Nanobody substitutions against a Vitreimonas copper-binding protein

The surface this nanobody covers on a copper-binding protein from Vitreimonas sp. brings together the target's N-terminus, a stretch rich in tryptophan, proline and methionine, and a later loop with its flanking strands. All structures here are modeled, and every verdict on binding is a prediction drawn from those models, not a measurement.

The target sequence, possibly one domain of the protein, is: VPQSAEGVGVVRAIDARNNRITIAHEPIPALGWPSMVMAFQVHSADLLTGIAVGNRVNFTLVNHNGQPMVSALQAQR

The starting nanobody is: QVQLVESGGGLVQAGGSLRLSCAASGFTSGIFMMAWYRQAPGKEREWVAAIFVAGGETKYADSVKGRFTISRDNAKNTVYLQMNSLKPEDTAVYYCYVLDWSGYWGQGTQVTVSA

Backbone model:
């Protein structure tokens, strides 16, 4: 099982105080994930810069001690 | 070896209720989300409800809000879906899904709601 994977989705909520983002994402087959609405921790607050609810985003997930963490996040243009 | 065993499906008249159960075994620590999906004949599998283990937060698809309740027995790694006010359009095979970085699916249980 890979320890990182790429995803795409639409931002449903941002909790900047806790470095969390909620994304309605498309399937991530490499991990066996179907489409889901998931809240993720982000690696640093800088990743949330320029991101808003409703944005379609590309993101990278890493396995951080058994927990998914967003390590890269970019709004699609 | 990971196993997911669903139960509780069946035939019920519109307006009725069913309670689905999914017993998860073989997981090490680290389950962080349990969910229910459903698939009607000729349609794609769709998300219904999820419960996040840390904090107990629940989420629902709009089509089931107010009618379905997801819950979890922390001691037994068992997730439930209480389905009330059932409609014929709720007819589907319901699948348990458990996530511990990788995702795992149950075998499915048939729910049929007659008019």
């Amino acid at each position: 099982v890979p320890q990182s994977a790429e995803g795409v989705g639409v931002v449903r909520a941002i909790d900047a105080r806790n470095n969390r983002i909620t994304i309605a994402h498309e399937p991530i087959p490499a991990l066996g994930w179907p489409s889901m609405v998931m809240a993720f921790q982000v690696h640093s607050a800088d990743l949330l810069t320029g991101i808003a609810v409703g944005n379609r985003v590309n993101f990278t997930l890493v396995n951080h001690n058994g927990q998914p963490m967003v390590s890269a996040l970019q709004a699609q243009r | 070896q990971v196993q997911l065993v669903e139960s509780g499906g069946g035939l019920v008249q519109a307006g009725g209720s069913l309670r689905l159960s999914c017993a998860a075994s073989g997981f090490t620590s680290g389950i962080f989300m349990m969910a229910w999906y459903r698939q009607a004949p000729g349609k794609e599998r769709e998300w219904v409800a999820a419960i996040f283990v840390a904090g107990g937060e629940t989420k629902y698809a709009d089509s089931v809000k107010g009618r379905f309740t997801i819950s979890r027995d922390n001691a037994k790694n068992t997730v439930y879906l209480q389905m009330n006010s059932l409609k014929p359009e709720d007819t589907a095979v319901y699948y348990c899904y458990v996530l511990d970085w990788s995702g795992y699916w149950g075998q499915g249980t048939q729910v049929t709601v007659s008019a």

Residues are numbered sequentially along each chain, not by an antibody scheme. At the start, the binder's CDR3 residue Trp101 lies among target Gln3, Leu31, Leu61, Val62, Asn63 and Pro68. Binder Phe32, Met33 and Phe52 gather around target Met38, while Tyr37, Tyr97 and Trp105 meet target Pro34. Each design is made from the running best and compared with it.

1. What does Gly30His do in CDR1? It is computed to be about neutral, so the starting design remains the running best. Glycine grazes target Gly66, and histidine only brushes Asn65, Gly66 and Gln67. Binder Met33 and Phe52 lose their packing on target Met38, and binder Tyr37 loses a hydrogen bond to the target's Ser35 backbone, with no apparent net cost.

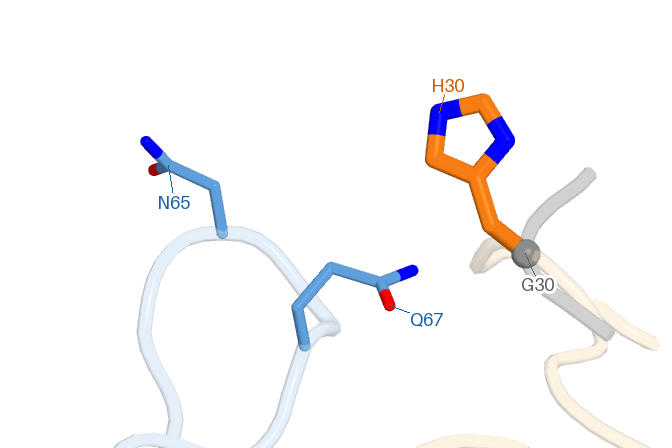
Gly30His is shown near target Asn65 and Gln67, with the old side chain gray, the new one orange and target residues blue. These views use one predicted model apiece and draw its polar contacts as dashes; some don't hold up in repeat predictions, and the text doesn't count them.

2. How does Phe32Leu/Tyr97Lys fare? The pair is computed to be unfavorable and is dropped. In CDR1, Phe32 rests on target Trp33, Met38 and Pro68, and in CDR3, Tyr97 rests on target Pro34 and Met36. The variant has no reliable pose. Both rings face nonpolar surfaces, which a smaller leucine and a charged lysine may suit poorly, though their effects cannot be separated.

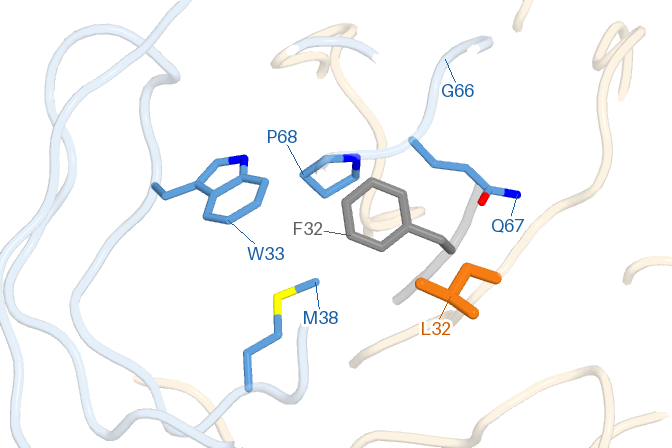
Phe32Leu is shown with target Trp33, Met38 and Pro68.

3. What follows from Leu99Met/Trp101Ser in CDR3? The computed effect is unfavorable, and neither substitution is kept. Leu99 lies against target Trp33, while Trp101 fills the site around target Leu31, Leu61 and Pro68 and hydrogen-bonds to the Pro2 backbone. The model cannot place the variant with confidence. Serine would leave that site largely empty, making it the likelier cause.

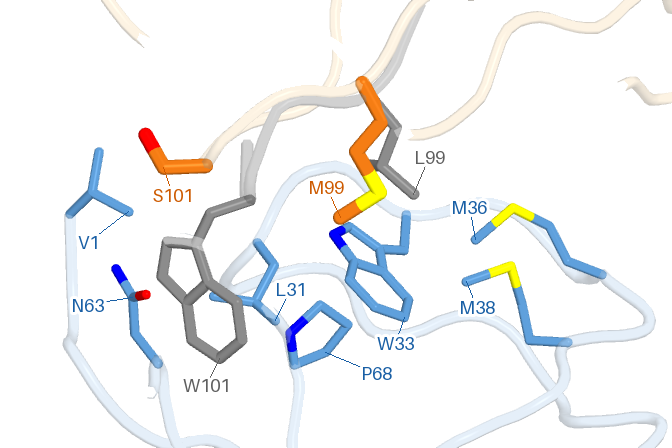
Leu99Met/Trp101Ser is laid onto the earlier design's pose, near target Leu31, Trp33 and Pro68.

4. What about Gly103Arg, also in CDR3? This substitution is computed to be unfavorable and is discarded. Gly103 makes a backbone-to-backbone hydrogen bond with target Leu31, and with arginine no dependable pose emerges. Such a close approach may require glycine's small size or conformational freedom.

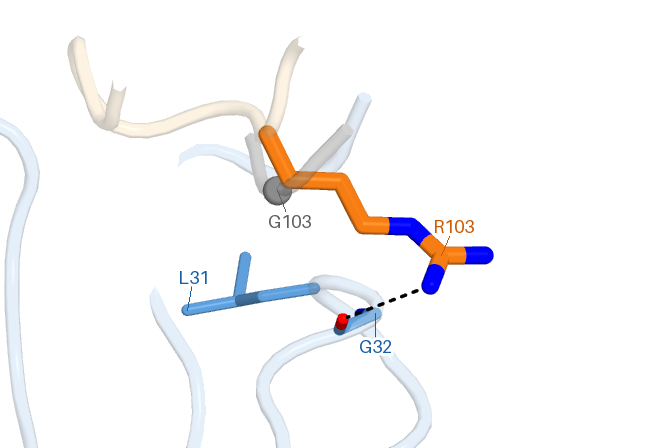
Gly103Arg is shown beside target Leu31 and Gly32.

5. How does Leu99Glu/Gly103Ser compare? It too is computed to be unfavorable, leaving the start in place. The substitutions alter the residues that meet target Trp33 and Leu31, and the resulting pose is uncertain. Glutamate brings a charge beside the target's indole ring, and even serine may disturb the backbone at binder position 103. Either could be responsible.

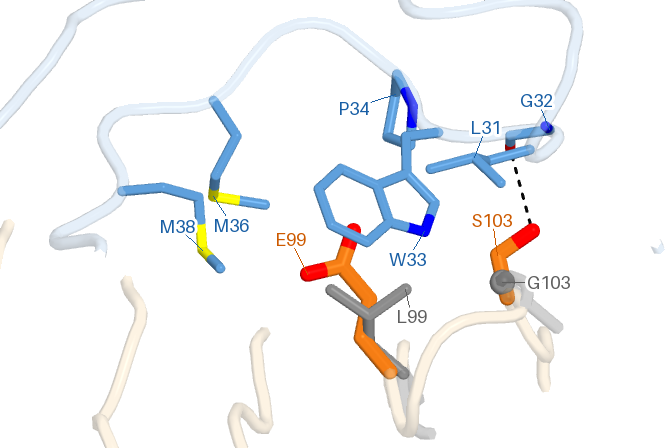
Leu99Glu/Gly103Ser is shown with target Leu31, Gly32 and Trp33.

6. What is the effect of Gly30Asn/Trp101Phe? It is computed to be strongly favorable, and this design becomes the running best. Phe101 gives up tryptophan's hydrogen bond to target Pro2 but retains its packing partners and its backbone bond to target Trp33. It adds packing on target Pro2 and Ser4 and a backbone bond with Gly66. Asn30 only skims target Asn65 and Gly66, while binder Met33 and Tyr37 lose their links to target Met38 and Ser35, respectively. The smaller ring may seat the loop better, although the pair is not tested apart.

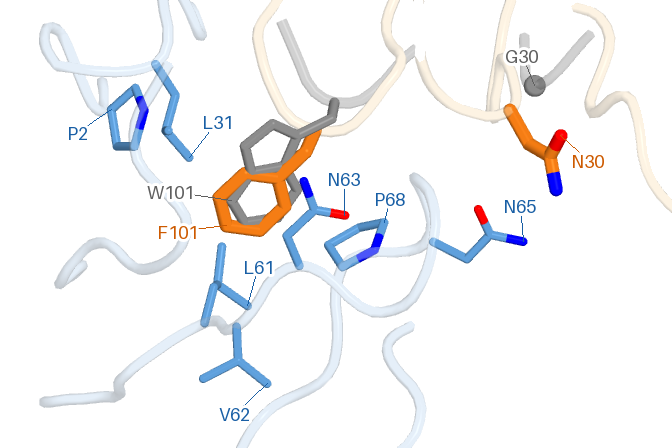
Gly30Asn/Trp101Phe is shown with target Pro2, Leu31, Leu61, Asn65 and Pro68.

7. Where does Ser29Ala/Phe32Trp/Leu99Asn lead? The combination is computed to be favorable, and all three substitutions carry forward. In the preceding running best, Phe32 covers target Met38, Gln67 and Pro68; the broader tryptophan also reaches Trp33 and Gly66. Ala29, like serine, lightly touches target Asn65 and Gly66, and Asn99 keeps leucine's contact with target Trp33. Binder Tyr97 loses a hydrogen bond to the target's Gly32 backbone. Wider aromatic coverage is a plausible source of the gain, but is not isolated here.

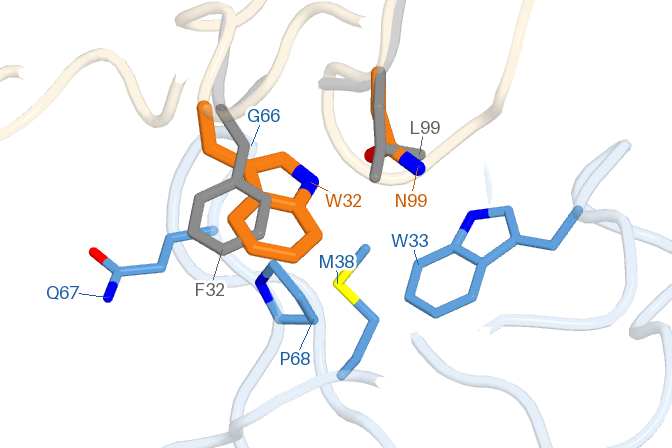
Phe32Trp and Leu99Asn are shown with target Trp33, Met38, Gln67 and Pro68.

8. What happens with Asn99Asp/Phe101Met? The result is computed to be strongly unfavorable, so design 7 stays the running best. Asp99 still packs on target Trp33 and gains a hydrogen bond to it. Met101, however, packs only on target Leu61, Val62 and Asn63, losing the N-terminus, Leu31, Pro68 and the backbone bonds. A flexible chain seems a poor replacement for a flat ring here, though the new charge may also contribute.

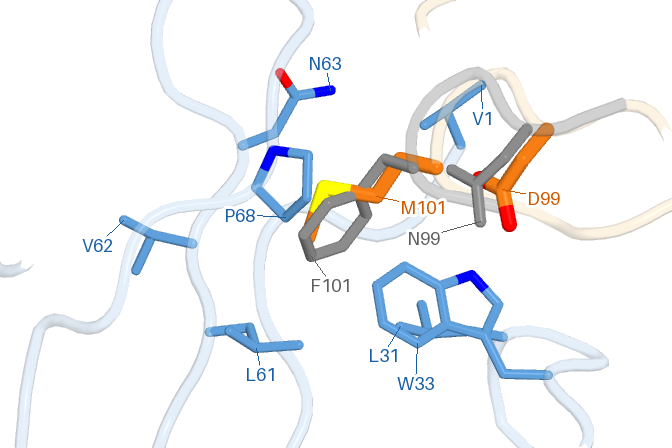
Asn99Asp/Phe101Met is shown with target Leu31, Trp33, Leu61, Val62 and Asn63.

9. How is Trp32Leu/Phe101Trp received? A strongly unfavorable change is computed, and the pair is set aside. Leu32 keeps target Trp33, Gln67 and Pro68 but misses Met38 and Gly66. Trp101 retains much of the packing but loses the backbone bonds to target Trp33 and Gly66. The pose shifts: binder Tyr37 and Tyr97 leave target Pro34, and Asn99 leaves target Trp33. New contacts from binder Met33, Tyr37 and Trp47 evidently do not compensate.

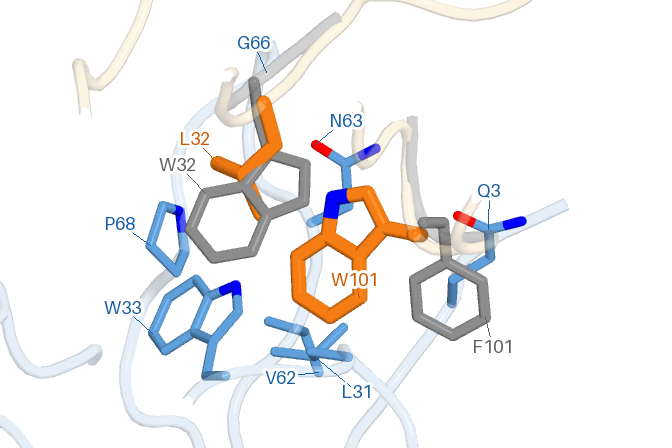
Trp32Leu/Phe101Trp is shown near target Leu31, Trp33 and Pro68, with the old binder laid onto the new pose.

10. What comes of Thr28Pro/Asn30Leu in CDR1? It is computed to be unfavorable and is not retained. Thr28 grazes target Val1, whereas proline makes no lasting contact. Asn30 by now packs on target Asn65, whereas leucine merely brushes Gly66. Binder Phe101 also loses its packing and bond with target Gly66, and Tyr37 leaves target Pro34. Proline may reshape the loop, or leucine may suit this polar edge poorly.

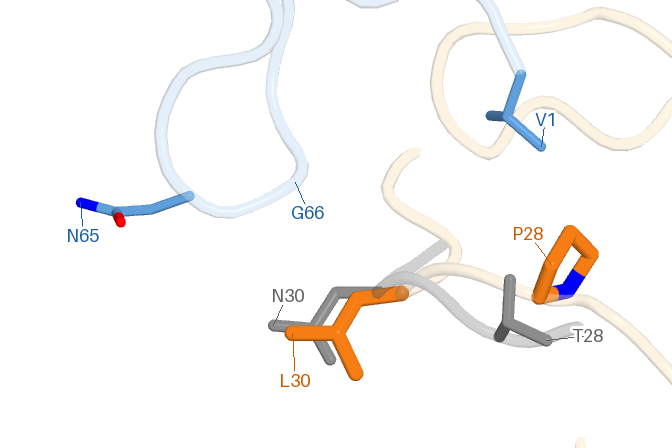
Thr28Pro/Asn30Leu is shown near target Val1, Asn65 and Gly66.

11. What does Asp100Ser do in CDR3? This single substitution is computed to be favorable and gives a new running best. Aspartate makes only glancing contact with target Asn63 and Gly66, as serine does with Val1 and Gly66. The gains appear elsewhere: binder Asn30 forms a backbone bond with target Asn65, and binder Trp32 reaches target Phe40. A small, uncharged residue may let the neighboring CDR1 settle more closely.

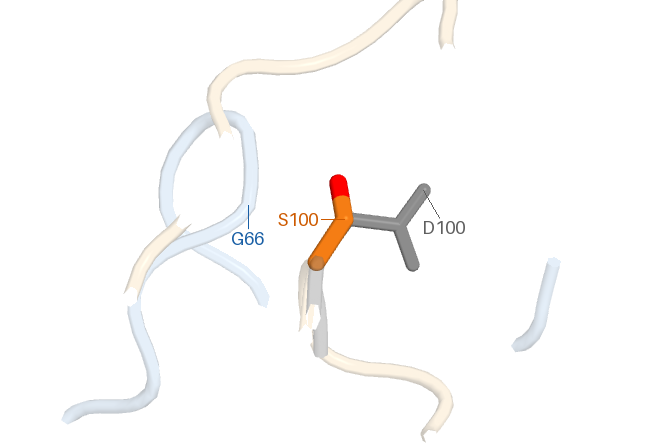
Asp100Ser is shown beside target Gly66.

12. How does Met33Val fare in CDR1? The computed outcome is strongly unfavorable, and methionine stays. Binder Met33 packs on target Met38, which the shorter, branched valine scarcely reaches. Lost reach may matter, but this contact also disappears in designs 1 and 6 without a net penalty, so it does not fully explain the drop.

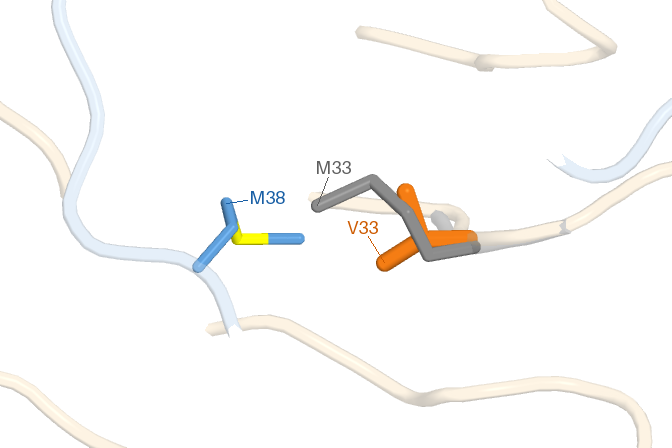
Met33Val is shown beside target Met38.

13. What results from Asn30Gly/Ser100Asp/Phe101Trp? Restoring these starting residues is computed to be strongly unfavorable, so design 11 holds. Gly30 loses the bond with target Asn65, and Asp100 has no persistent contact. Trp101 regains its bond to target Pro2 but loses Ser4 and Gly66. Binder Trp32 parts from target Phe40 and Gln67, although Tyr37 recovers its bond to target Ser35. Design 11 suggests that aspartate accounts for some of the loss; the rest cannot be apportioned.

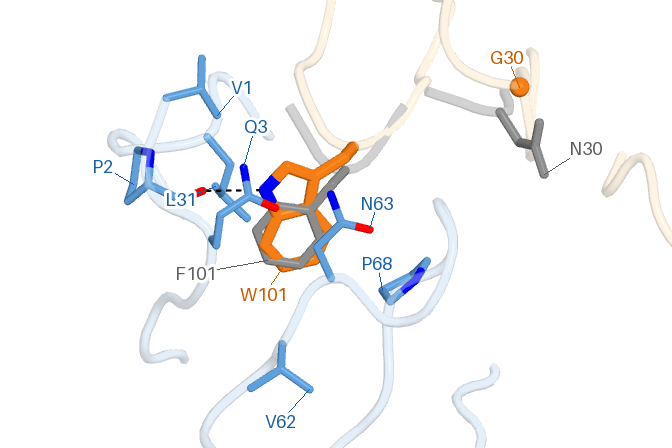
Asn30Gly and Phe101Trp are shown with target Pro2, Gln3, Leu31 and Pro68.

14. What about Trp32Tyr? It is computed to be unfavorable, and tryptophan is kept. Tyrosine preserves packing on target Met38, Gln67 and Pro68 and adds a hydrogen bond to the Ala39 backbone, but loses target Trp33 and Phe40. Binder Trp105 also gains a bond to the target's Gly32 backbone. Broad contact with the target's aromatic residues appears to be worth more than these new bonds.

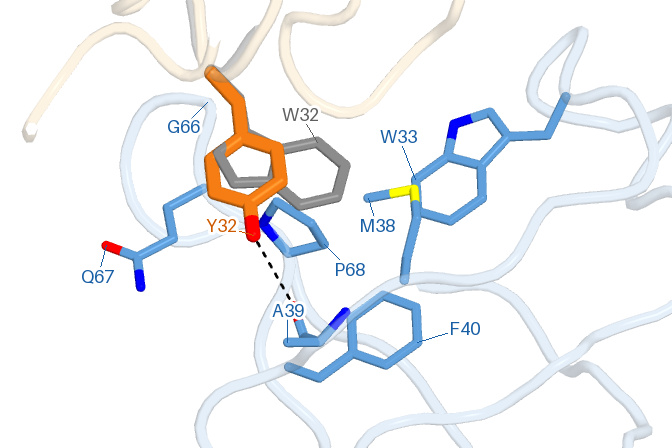
Trp32Tyr is shown with target Trp33, Met38, Ala39 and Phe40.

15. How does Trp32Ile/Tyr97Met compare? The pair is computed to be strongly unfavorable and is rejected. It removes both the ring spanning target Trp33, Met38 and Phe40 and the ring against target Pro34, and no trustworthy pose remains. Both replacements are hydrophobic, which suggests that size and shape matter at one or both positions.

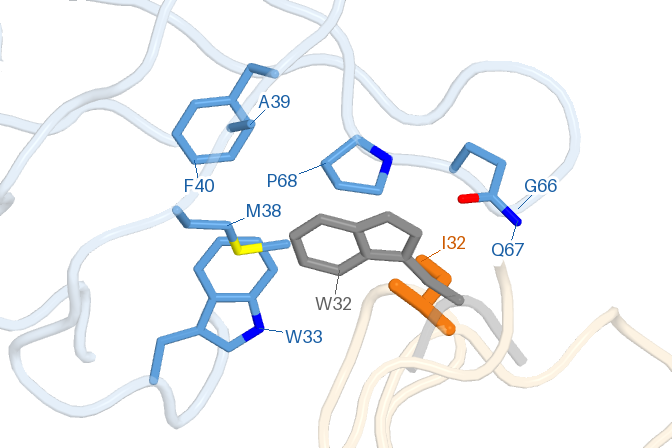
Trp32Ile is shown with target Trp33, Met38, Phe40 and Pro68.

16. What follows from Asn99Gly/Phe101Tyr? Again the change is computed to be strongly unfavorable, and the running best stands. Glycine removes the side chain that meets target Trp33, while tyrosine adds a hydroxyl to the ring enclosed by target Leu31, Leu61 and Pro68. The variant cannot be positioned reliably. A looser CDR3 or a poorly accommodated hydroxyl could each explain this.

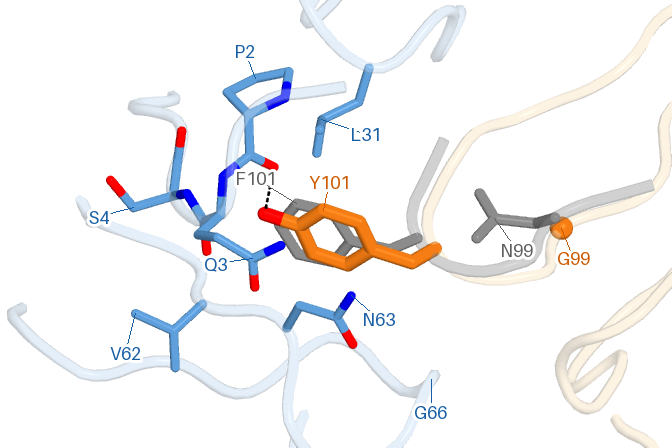
Asn99Gly/Phe101Tyr is shown with target Pro2, Ser4, Leu31 and Val62.

17. What is the effect of Tyr97Arg? On its own it is computed to be strongly unfavorable, and it is not adopted. Tyr97 packs on target Pro34, whereas the arginine variant yields no convincing pose. Aromatic faces pair well with proline, and the loss of that pairing would also fit the lysine and methionine designs.

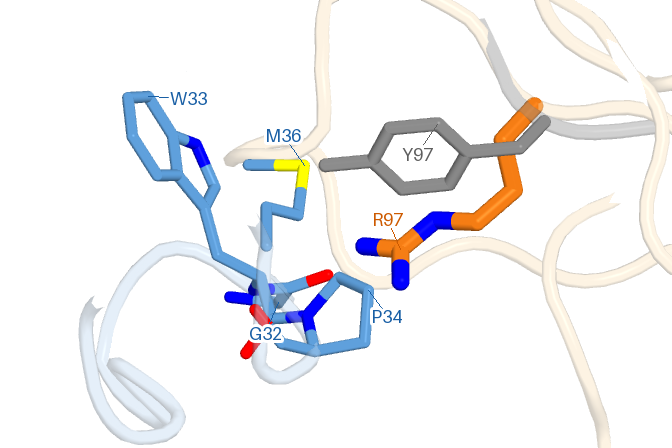
Tyr97Arg is laid onto the earlier design's pose, near target Trp33, Pro34 and Met36.

The overall best is design 11, which carries Ser29Ala/Gly30Asn/Phe32Trp/Leu99Asn/Asp100Ser/Trp101Phe. It has a confidently modeled interface and is computed to be far more favorable than the start.

Its sequence is: QVQLVESGGGLVQAGGSLRLSCAASGFTANIWMMAWYRQAPGKEREWVAAIFVAGGETKYADSVKGRFTISRDNAKNTVYLQMNSLKPEDTAVYYCYVNSFSGYWGQGTQVTVSA

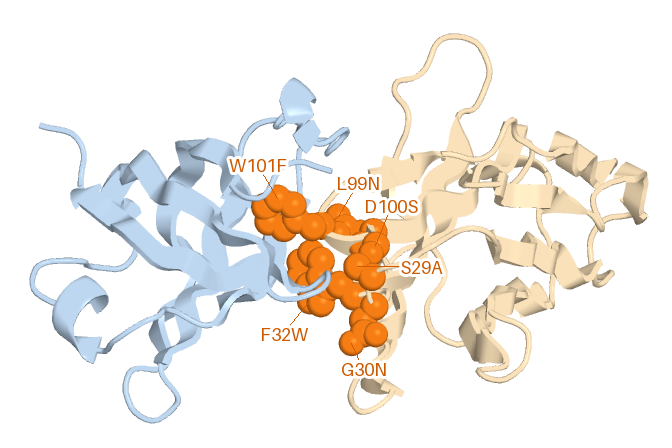
The whole final complex is shown with the target pale blue, the binder pale orange and the side chains that differ from the start as orange spheres.

For this target, the predictions favor a binder built around aromatic side chains. Phenylalanine at binder position 101 fills the site between the target's N-terminus, Leu31, Leu61 and Pro68 while its backbone bonds to Trp33 and Gly66, although its advantage is seen only alongside other substitutions. Tryptophan at 32 spans target Trp33, Met38, Phe40, Gln67 and Pro68. Tyrosine at 97 covers target Pro34, together with the untested Tyr37 and Trp105.

Around these rings, the predictions favor methionine at binder position 33 by target Met38, glycine at 103 against target Leu31, and small, neutral serine at 100. Binder Ala29 and Asn30 by target Asn65, and Asn99 by target Trp33, fit well on less direct evidence. The predictions argue against nonaromatic residues at 32, 97 or 101, a short branched residue at 33, and charge at 97, 100 or 103. They also disfavor giving up broad packing in exchange for an extra hydrogen bond.